# Mutations in a nanobody directed at ribosomal protein bS20

An arginine projected from one helix of the target, its long, positively charged side chain standing beside a nonpolar patch of alanine and leucine. The target was bS20, a protein of the small subunit of the bacterial ribosome, and the binder was a nanobody (VHH). All structures and binding outcomes described here were computed, and none was measured experimentally.

Target sequence: MPHHKSAEKRVKTNEQRRQRNVAAKSRLRHALKTVRGATTRAQAEAAYREAVSVLDRTASKGIIKRETADRHKARLALFCQKLPS

Starting nanobody: QVQLQESGGGLVQAGGSLRLSCAKSGRTISLLVMGWFRQAPGKEREFVAAIEATQDSTNYADSVKGRFTILRDKGMNTAYLQMNSLEPEDTAVYYCAAVAFGGSISDFPLFWGQGTQVTVSS

Predicted starting complex, target first:
């Protein structure tokens, strides 16, 4: 039955996508935490460059909206300035 | 190139009010966040307040909550800092800062104003 096989294929593909999205969100959460856990501006700025990369990849995959990624980037850029040099 | 110009600083008595403005000029570029920092003599620059391009997202340092209000115009070309119930400890040079989208995925430049002096006398 071709419809049964097509439905089974769609279920597996959706589960693979869900698992990749969970992993991507976990990587994003870790990158944001690393910036916020920094204690000096230089340390935060180094972590910020990685967080920008992760935000860009996460947005390009459609996991978060681009506007959400841009808001995080701007907020984190200003956060770095709150820390002592 | 984007320039930020502060205005509205000056001398005020304790308990008084003052309103700072920060105007963006130069390139037509979208600002994502604008904010204020201040630096008193002999101290490190500290965060005061920030406002995001979305209308509801503001953030304040604990030392100014309830006394200071950050505002912006609709286009995010001007930010304001309304400072009420001023205290001598608020004496500092106040700097405007902004983060823009620079046109590429990894380009989020930060701009600073020249600063405006606020002096609160007792």
């Amino acid at each position: 039955m071709p419809h049964h096989k097509s439905a089974e294929k769609r279920v597996k593909t959706n589960e693979q996508r869900r698992q990749r999205n969970v992993a991507a969100k976990s990587r994003l959460r870790h990158a944001l935490k690393t910036v916020r856990g920094a204690t000096t501006r230089a340390q935060a700025e180094a972590a910020y460059r990685e967080a920008v990369s992760v935000l860009d990849r996460t947005a390009s995959k459609g996991i978060i909206k681009r506007e959400t990624a841009d808001r995080h980037k701007a907020r984190l850029a200003l956060f770095c300035q709150k820390l002592p040099s | 190139q984007v320039q930020l110009q502060e205005s509205g600083g000056g001398l005020v008595q304790a308990g008084g009010s003052l309103r700072l403005s920060c105007a963006k000029s130069g390139r037509t570029i979208s600002l994502l966040v604008m904010g204020w920092f201040r630096q008193a003599p002999g101290k490190e620059r500290e965060f005061v307040a920030a406002i995001e391009a979305t209308q509801d997202s503001t953030n304040y340092a604990d030392s100014v909550k309830g006394r200071f209000t950050i505002l912006r115009d609709k286009g995010m070309n001007t930010a304001y800092l309304q400072m009420n119930s001023l205290e001598p400890e608020d004496t500092a040079v106040y700097y405007c800062a902004a983060v823009a989208f620079g046109g590429s995925i990894s380009d989020f430049p930060l701009f600073w104003g020249q600063g405006t002096q606020v002096t609160v006398s007792s």

Numbering runs sequentially along each chain and follows no antibody scheme. In the starting model, that arginine, target Arg75, paired with Glu52 in the nanobody's CDR2 loop. CDR1 and CDR3 covered target Asp70, Lys73, Ala74 and Ala77, while the framework met target Leu78, Gln81 and Lys82. This nanobody was the first working design, and a mutant replaced the working design only if predicted to bind better.

## Leucine 32 to phenylalanine, phenylalanine 108 to tyrosine and leucine 110 to lysine

Incorporating leucine 32 to phenylalanine, phenylalanine 108 to tyrosine and leucine 110 to lysine was predicted to reduce affinity. Binder Leu32 had rested on target Asp70 and Ala74, binder Phe108 on target Asp70 and Lys73, and binder Leu110 on target Gln81. The mutant could not be placed reliably, and no single mutation could be blamed.

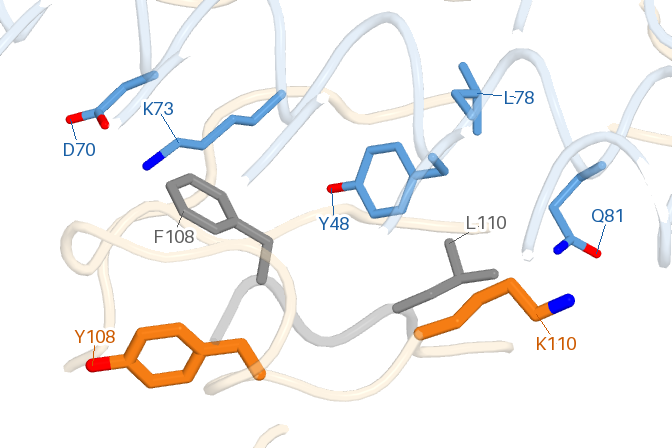
Phenylalanine 108 to tyrosine and leucine 110 to lysine on the earlier pose, with old side chains gray, new ones orange, and target Asp70, Lys73 and Gln81 blue. In every panel, a dashed line is a polar contact in that particular model; some don't hold up in repeat predictions, and the text doesn't count them.

## Glutamate 52 to aspartate

When the binder took on glutamate 52 to aspartate, its modelled engagement was impaired. Glu52 had lain against target Arg75 and formed a salt bridge with it, whereas the mutant's position was uncertain. Aspartate keeps the charge but is one methylene shorter, which suggested that reach mattered.

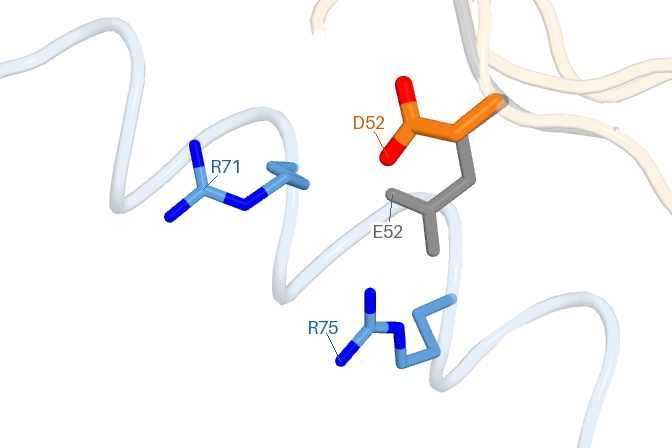
Glutamate 52 to aspartate on the earlier pose, near target Arg71 and Arg75.

## Leucine 110 to isoleucine

The leucine 110 to isoleucine form was predicted to perform on a par with the working design. Either CDR3 side chain leaned on target Gln81, so moving the branch point of this nonpolar residue apparently mattered little. Leucine was retained.

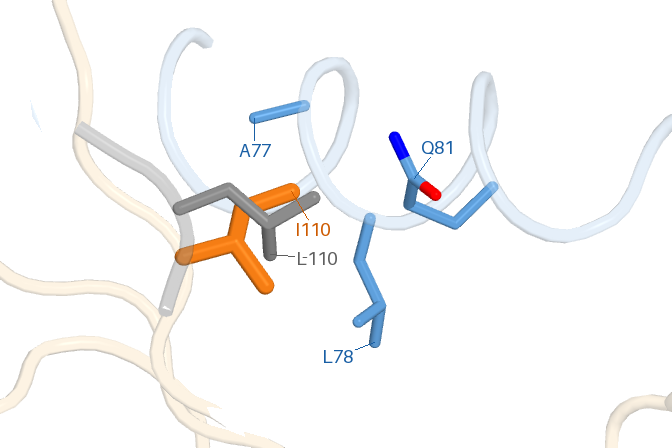
Leucine 110 to isoleucine beside target Ala77, Leu78 and Gln81.

## Phenylalanine 101 to tyrosine

Introducing phenylalanine 101 to tyrosine left predicted affinity about the same. In CDR3, Phe101 had only grazed target Arg66, while the tyrosine settled against target Asp70. The new contact brought no evident benefit, and the mutation was not kept.

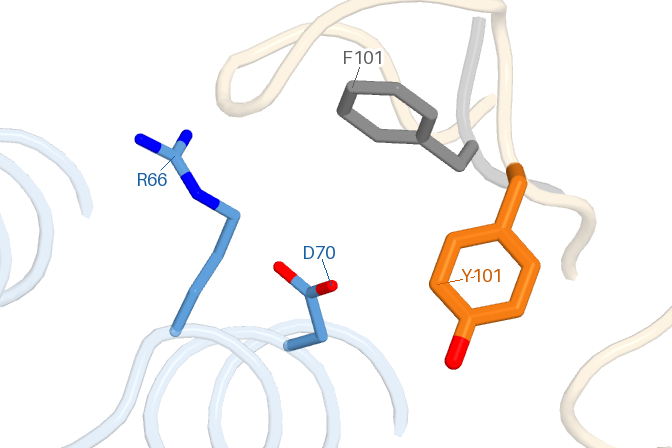
Phenylalanine 101 to tyrosine with target Arg66 and Asp70.

## Valine 99 to alanine

With valine 99 changed to alanine, the binder's predicted engagement weakened. Val99 in CDR3 had covered target Ala74 and Ala77, and no dependable arrangement emerged without it. Because those alanines offer only methyl groups, the binder probably had to supply enough bulk to meet them.

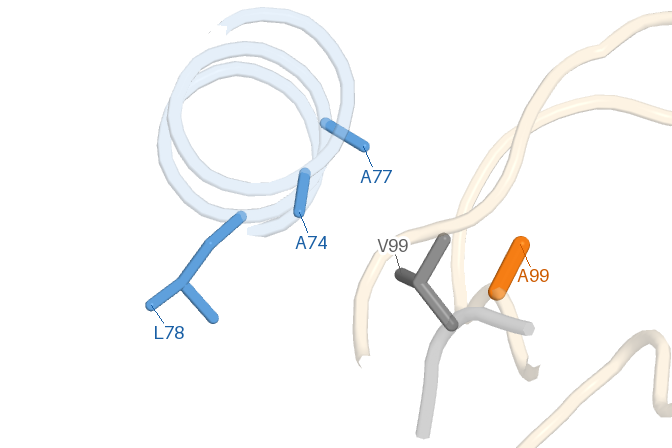
Valine 99 to alanine facing target Ala74, Ala77 and Leu78.

## Leucine 110 to glutamate

The leucine 110 to glutamate form was computed to perform worse than the working design. Leucine had pressed against target Gln81, but the mutant's contacts could not be assigned. A carboxylate is costly to withdraw from water, which may have made it a poor substitute at a packing position.

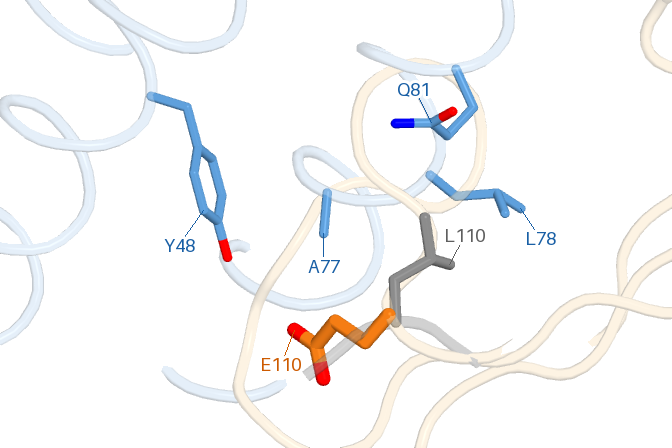
Leucine 110 to glutamate on the earlier pose, near target Ala77, Leu78 and Gln81.

## Glutamate 52 to asparagine

Incorporating glutamate 52 to asparagine was expected to lower affinity. The shorter, neutral amide could not reproduce the salt bridge to target Arg75, and the modelled complex became unreliable. Together with the aspartate mutant, this was consistent with a need for an acid long enough to reach the arginine.

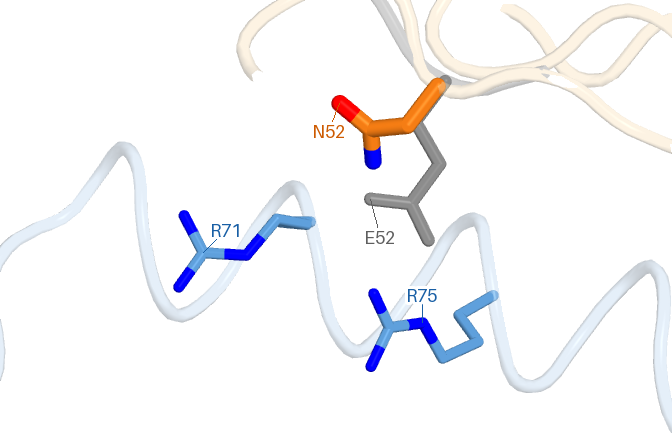
Glutamate 52 to asparagine on the earlier pose, with target Arg71 and Arg75.

## Leucine 32 to asparagine

When the binder carried leucine 32 to asparagine, its computed engagement suffered. Leu32 in CDR1 had spanned target Asp70 and Ala74, while the mutant had no well-defined placement. Asparagine is similar in size but polar, so the loss plausibly reflected poorer nonpolar packing over the alanine.

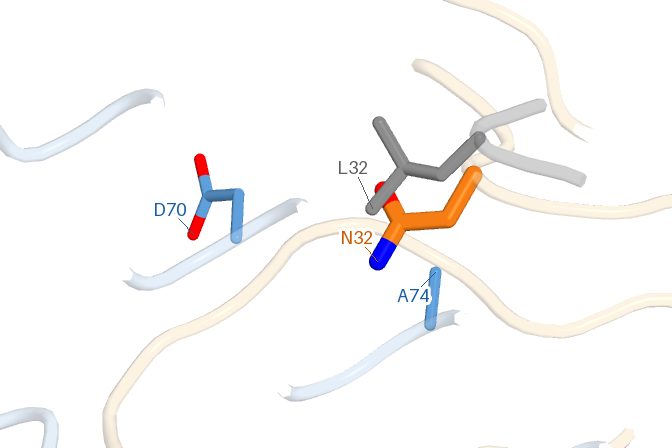
Leucine 32 to asparagine beside target Asp70 and Ala74.

## Phenylalanine 108 to aspartate

The phenylalanine 108 to aspartate form fared worse than the working design in the prediction. The CDR3 ring had lain across target Asp70 and Lys73, and its replacement gave no trustworthy geometry. Lost packing surface, or repulsion from target Asp70, may have outweighed any attraction to the lysine.

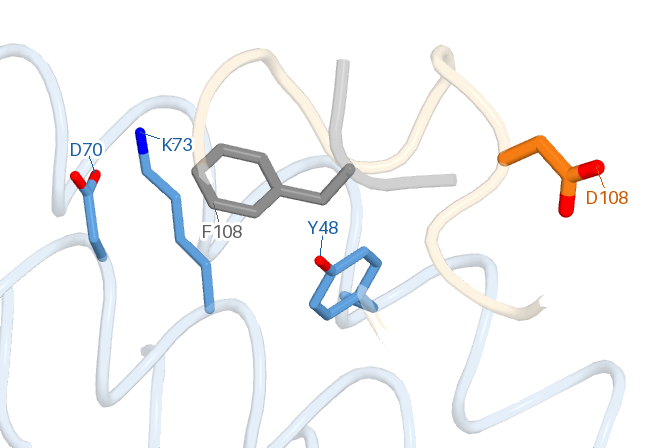
Phenylalanine 108 to aspartate on the earlier pose, near target Tyr48, Asp70 and Lys73.

## Phenylalanine 108 to isoleucine

Introducing phenylalanine 108 to isoleucine was predicted to boost affinity, and this mutant became the working design. Whereas the ring had contacted target Asp70 and Lys73, isoleucine met target Glu45 and Tyr48, and binder Val33 lost its packing against target Ala74. A smaller, branched hydrophobic residue may have let CDR3 seat differently, with the tyrosine ring as a nonpolar partner.

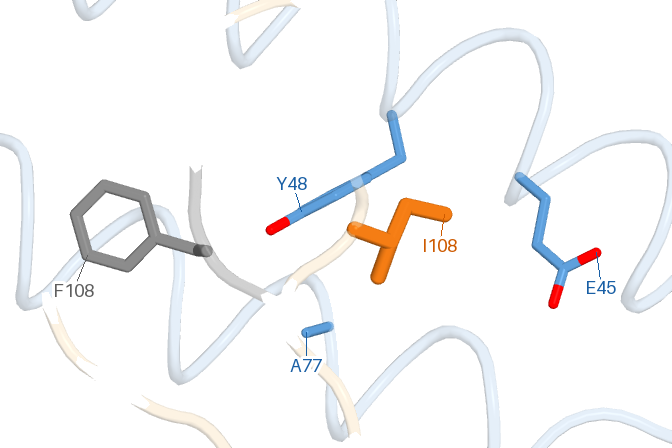
Phenylalanine 108 to isoleucine, the old binder overlaid on the new pose, with target Glu45, Tyr48 and Ala77.

## Valine 99 to phenylalanine

When the binder took on valine 99 to phenylalanine, its modelled engagement was severely impaired. In the new working design Val99 sat against target Ala74, but the mutant could not be positioned with confidence. There was probably too little room for a ring so close to the helix.

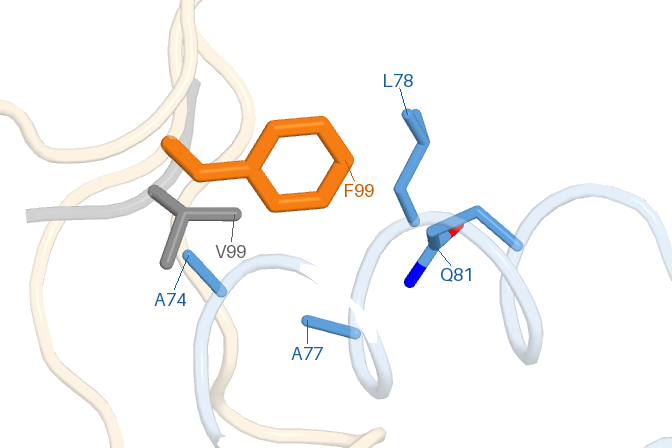
Valine 99 to phenylalanine facing target Ala74, Ala77, Leu78 and Gln81.

## Glutamate 52 to tryptophan

The glutamate 52 to tryptophan form was predicted to perform far worse than the working design. The mutation removed the charge that paired with target Arg75, and no credible complex resulted. Tryptophan can stack on arginine, but here its bulky ring apparently could not replace the salt bridge.

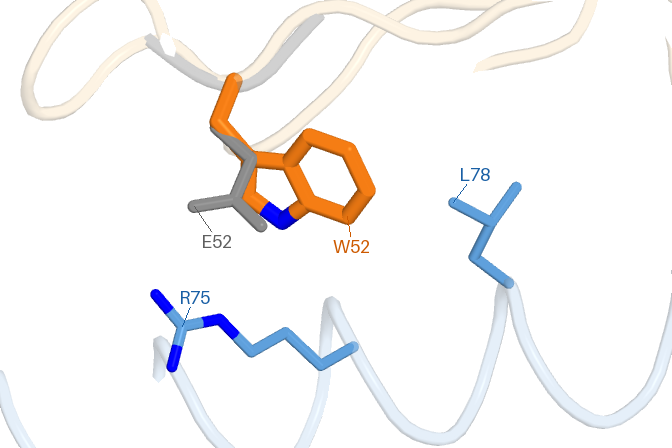
Glutamate 52 to tryptophan on the earlier pose, beside target Arg75 and Leu78.

## Valine 99 to tyrosine

Incorporating valine 99 to tyrosine sharply reduced predicted affinity. The valine's contact with target Ala74 again gave way to an uncertain placement. With alanine and both aromatic residues disfavored, this position seemed to require an intermediate size.

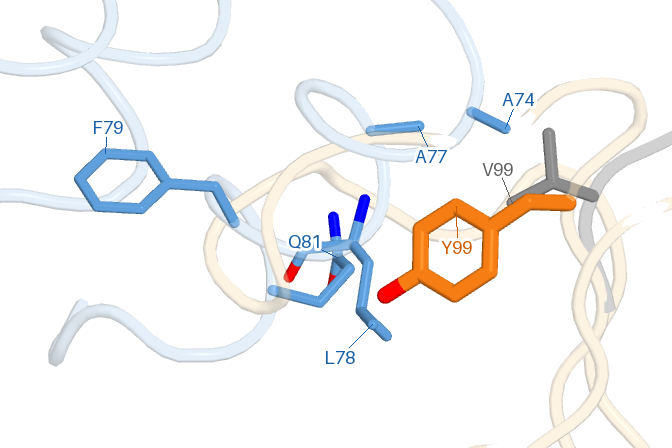
Valine 99 to tyrosine on the earlier pose, near target Ala74, Ala77 and Leu78.

## Leucine 32 to lysine, asparagine 59 to tyrosine and leucine 110 to glutamine

With leucine 32 to lysine, asparagine 59 to tyrosine and leucine 110 to glutamine, the binder's computed engagement was greatly weakened. Binder Leu32 had covered target Asp70 and Ala74, Asn59 in CDR2 had hydrogen-bonded to target Lys82, and binder Leu110 had met target Gln81. The mutant's contacts were unresolved. Either added polarity at the packing positions or loss of the hydrogen bond could have contributed, but their effects could not be separated.

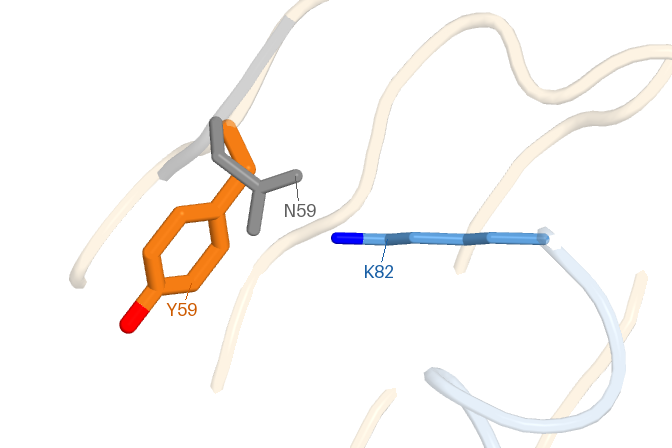
Asparagine 59 to tyrosine on the earlier pose, beside target Lys82.

## Phenylalanine 101 to leucine

The phenylalanine 101 to leucine form was predicted to outperform the working design, and it was carried forward. By this stage binder Phe101 rested on target Asp70, and leucine did the same. The contacts therefore did not explain the gain, although a smaller aliphatic side chain may have fitted more easily.

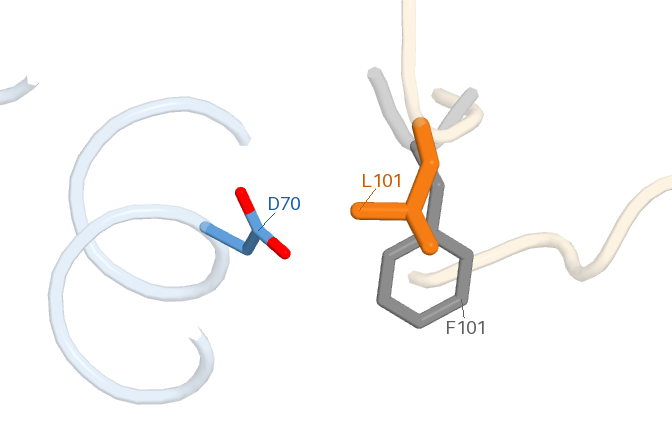
Phenylalanine 101 to leucine beside target Asp70.

## Leucine 110 to valine

Introducing leucine 110 to valine made little difference to expected affinity. Valine maintained the contact with target Gln81 and added one with target Ala77, but it did not displace leucine in this comparison. The position seemed tolerant of different branched, nonpolar shapes.

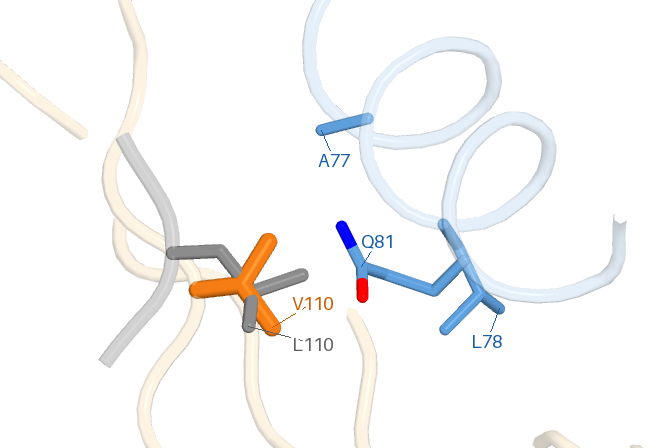
Leucine 110 to valine with target Ala77, Leu78 and Gln81.

## Proline 109 to phenylalanine

When the binder took on proline 109 to phenylalanine, its predicted engagement was preserved. Neither CDR3 residue touched the target consistently, which may explain the tolerance. Elsewhere, binder Phe37 gained a contact with target Lys82 without apparent advantage, and proline stayed.

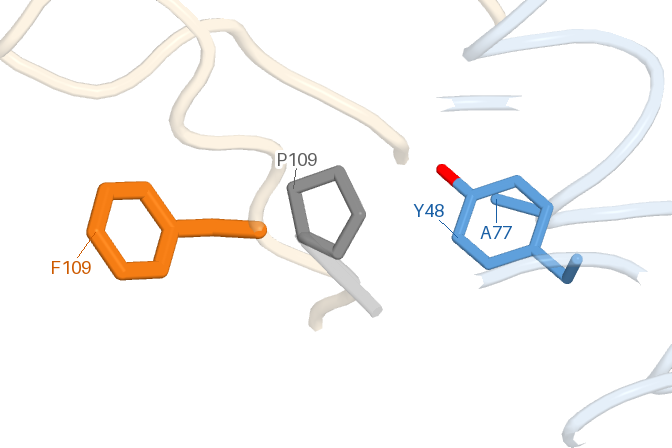
Proline 109 to phenylalanine with target Tyr48 and Ala77.

## Valine 33 to isoleucine, glutamine 55 to aspartate and leucine 110 to valine

The form combining valine 33 to isoleucine, glutamine 55 to aspartate and leucine 110 to valine was predicted to perform better than the working design, and all three mutations were kept. In CDR1, Val33 had merely brushed target Ala74 and Leu78, whereas isoleucine packed against both and against target Arg75. In CDR2, Gln55 had made no lasting contact, while aspartate just reached that arginine, perhaps adding electrostatic attraction. Binder Val110 again met target Ala77 as well as Gln81. Binder Phe37 gained contact with target Lys82, and binder Val99 lost an intermittent contact with target Ala77.

Since the mutation at position 110 had been neutral alone, the gain probably involved position 33, position 55 or the combination. Neither of those mutations was tested separately.

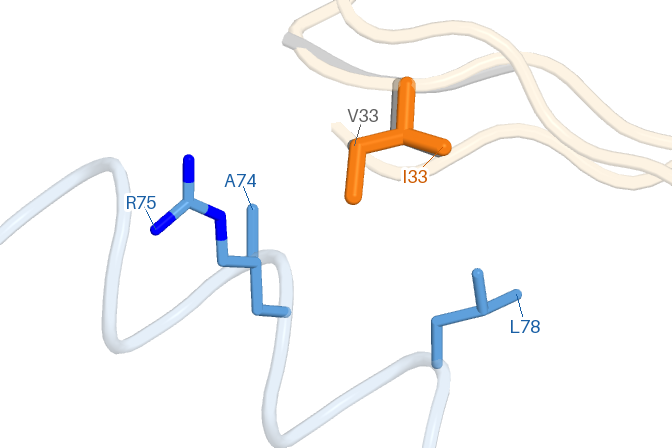
Valine 33 to isoleucine facing target Ala74, Arg75 and Leu78.

## The resulting design and the preferences of the site

This last mutant was the best design overall, with a confidently modelled interface and far better predicted binding than the starting nanobody. It differed from the start in carrying Ile33, Asp55, Leu101, Ile108 and Val110.

Final nanobody: QVQLQESGGGLVQAGGSLRLSCAKSGRTISLLIMGWFRQAPGKEREFVAAIEATDDSTNYADSVKGRFTILRDKGMNTAYLQMNSLEPEDTAVYYCAAVALGGSISDIPVFWGQGTQVTVSS

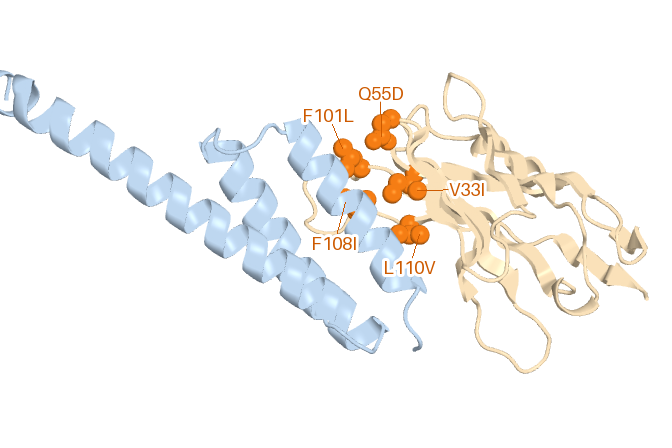
The whole final complex, with the target pale blue, the binder pale orange and the side chains that differ from the start as orange spheres.

The predictions favored branched aliphatic side chains along the target's helical face. Binder Leu32, Ile33 and Val99 surrounded target Ala74, and binder Leu101 rested on target Asp70. Binder Ile108 finally lay against target Tyr48 and Lys73, while position 110 accepted leucine, isoleucine or valine against target Gln81. Beside this nonpolar surface, target Arg75 was best served by the charge and length of glutamate at binder position 52.

The framework completed the interface, although no mutation tested it. Its Phe37, Phe47 and Trp112 together covered target Leu78, Gln81 and Lys82, its Arg45 hydrogen-bonded to target Gln81, and its Glu44 met target Pro84 and the backbone of Ser85.

The predictions disfavored shortening or neutralizing binder Glu52, placing alanine or an aromatic ring at position 99, and introducing asparagine at 32 or an acid at 108 or 110. At binder positions 101 and 108, they favored a compact aliphatic side chain over phenylalanine.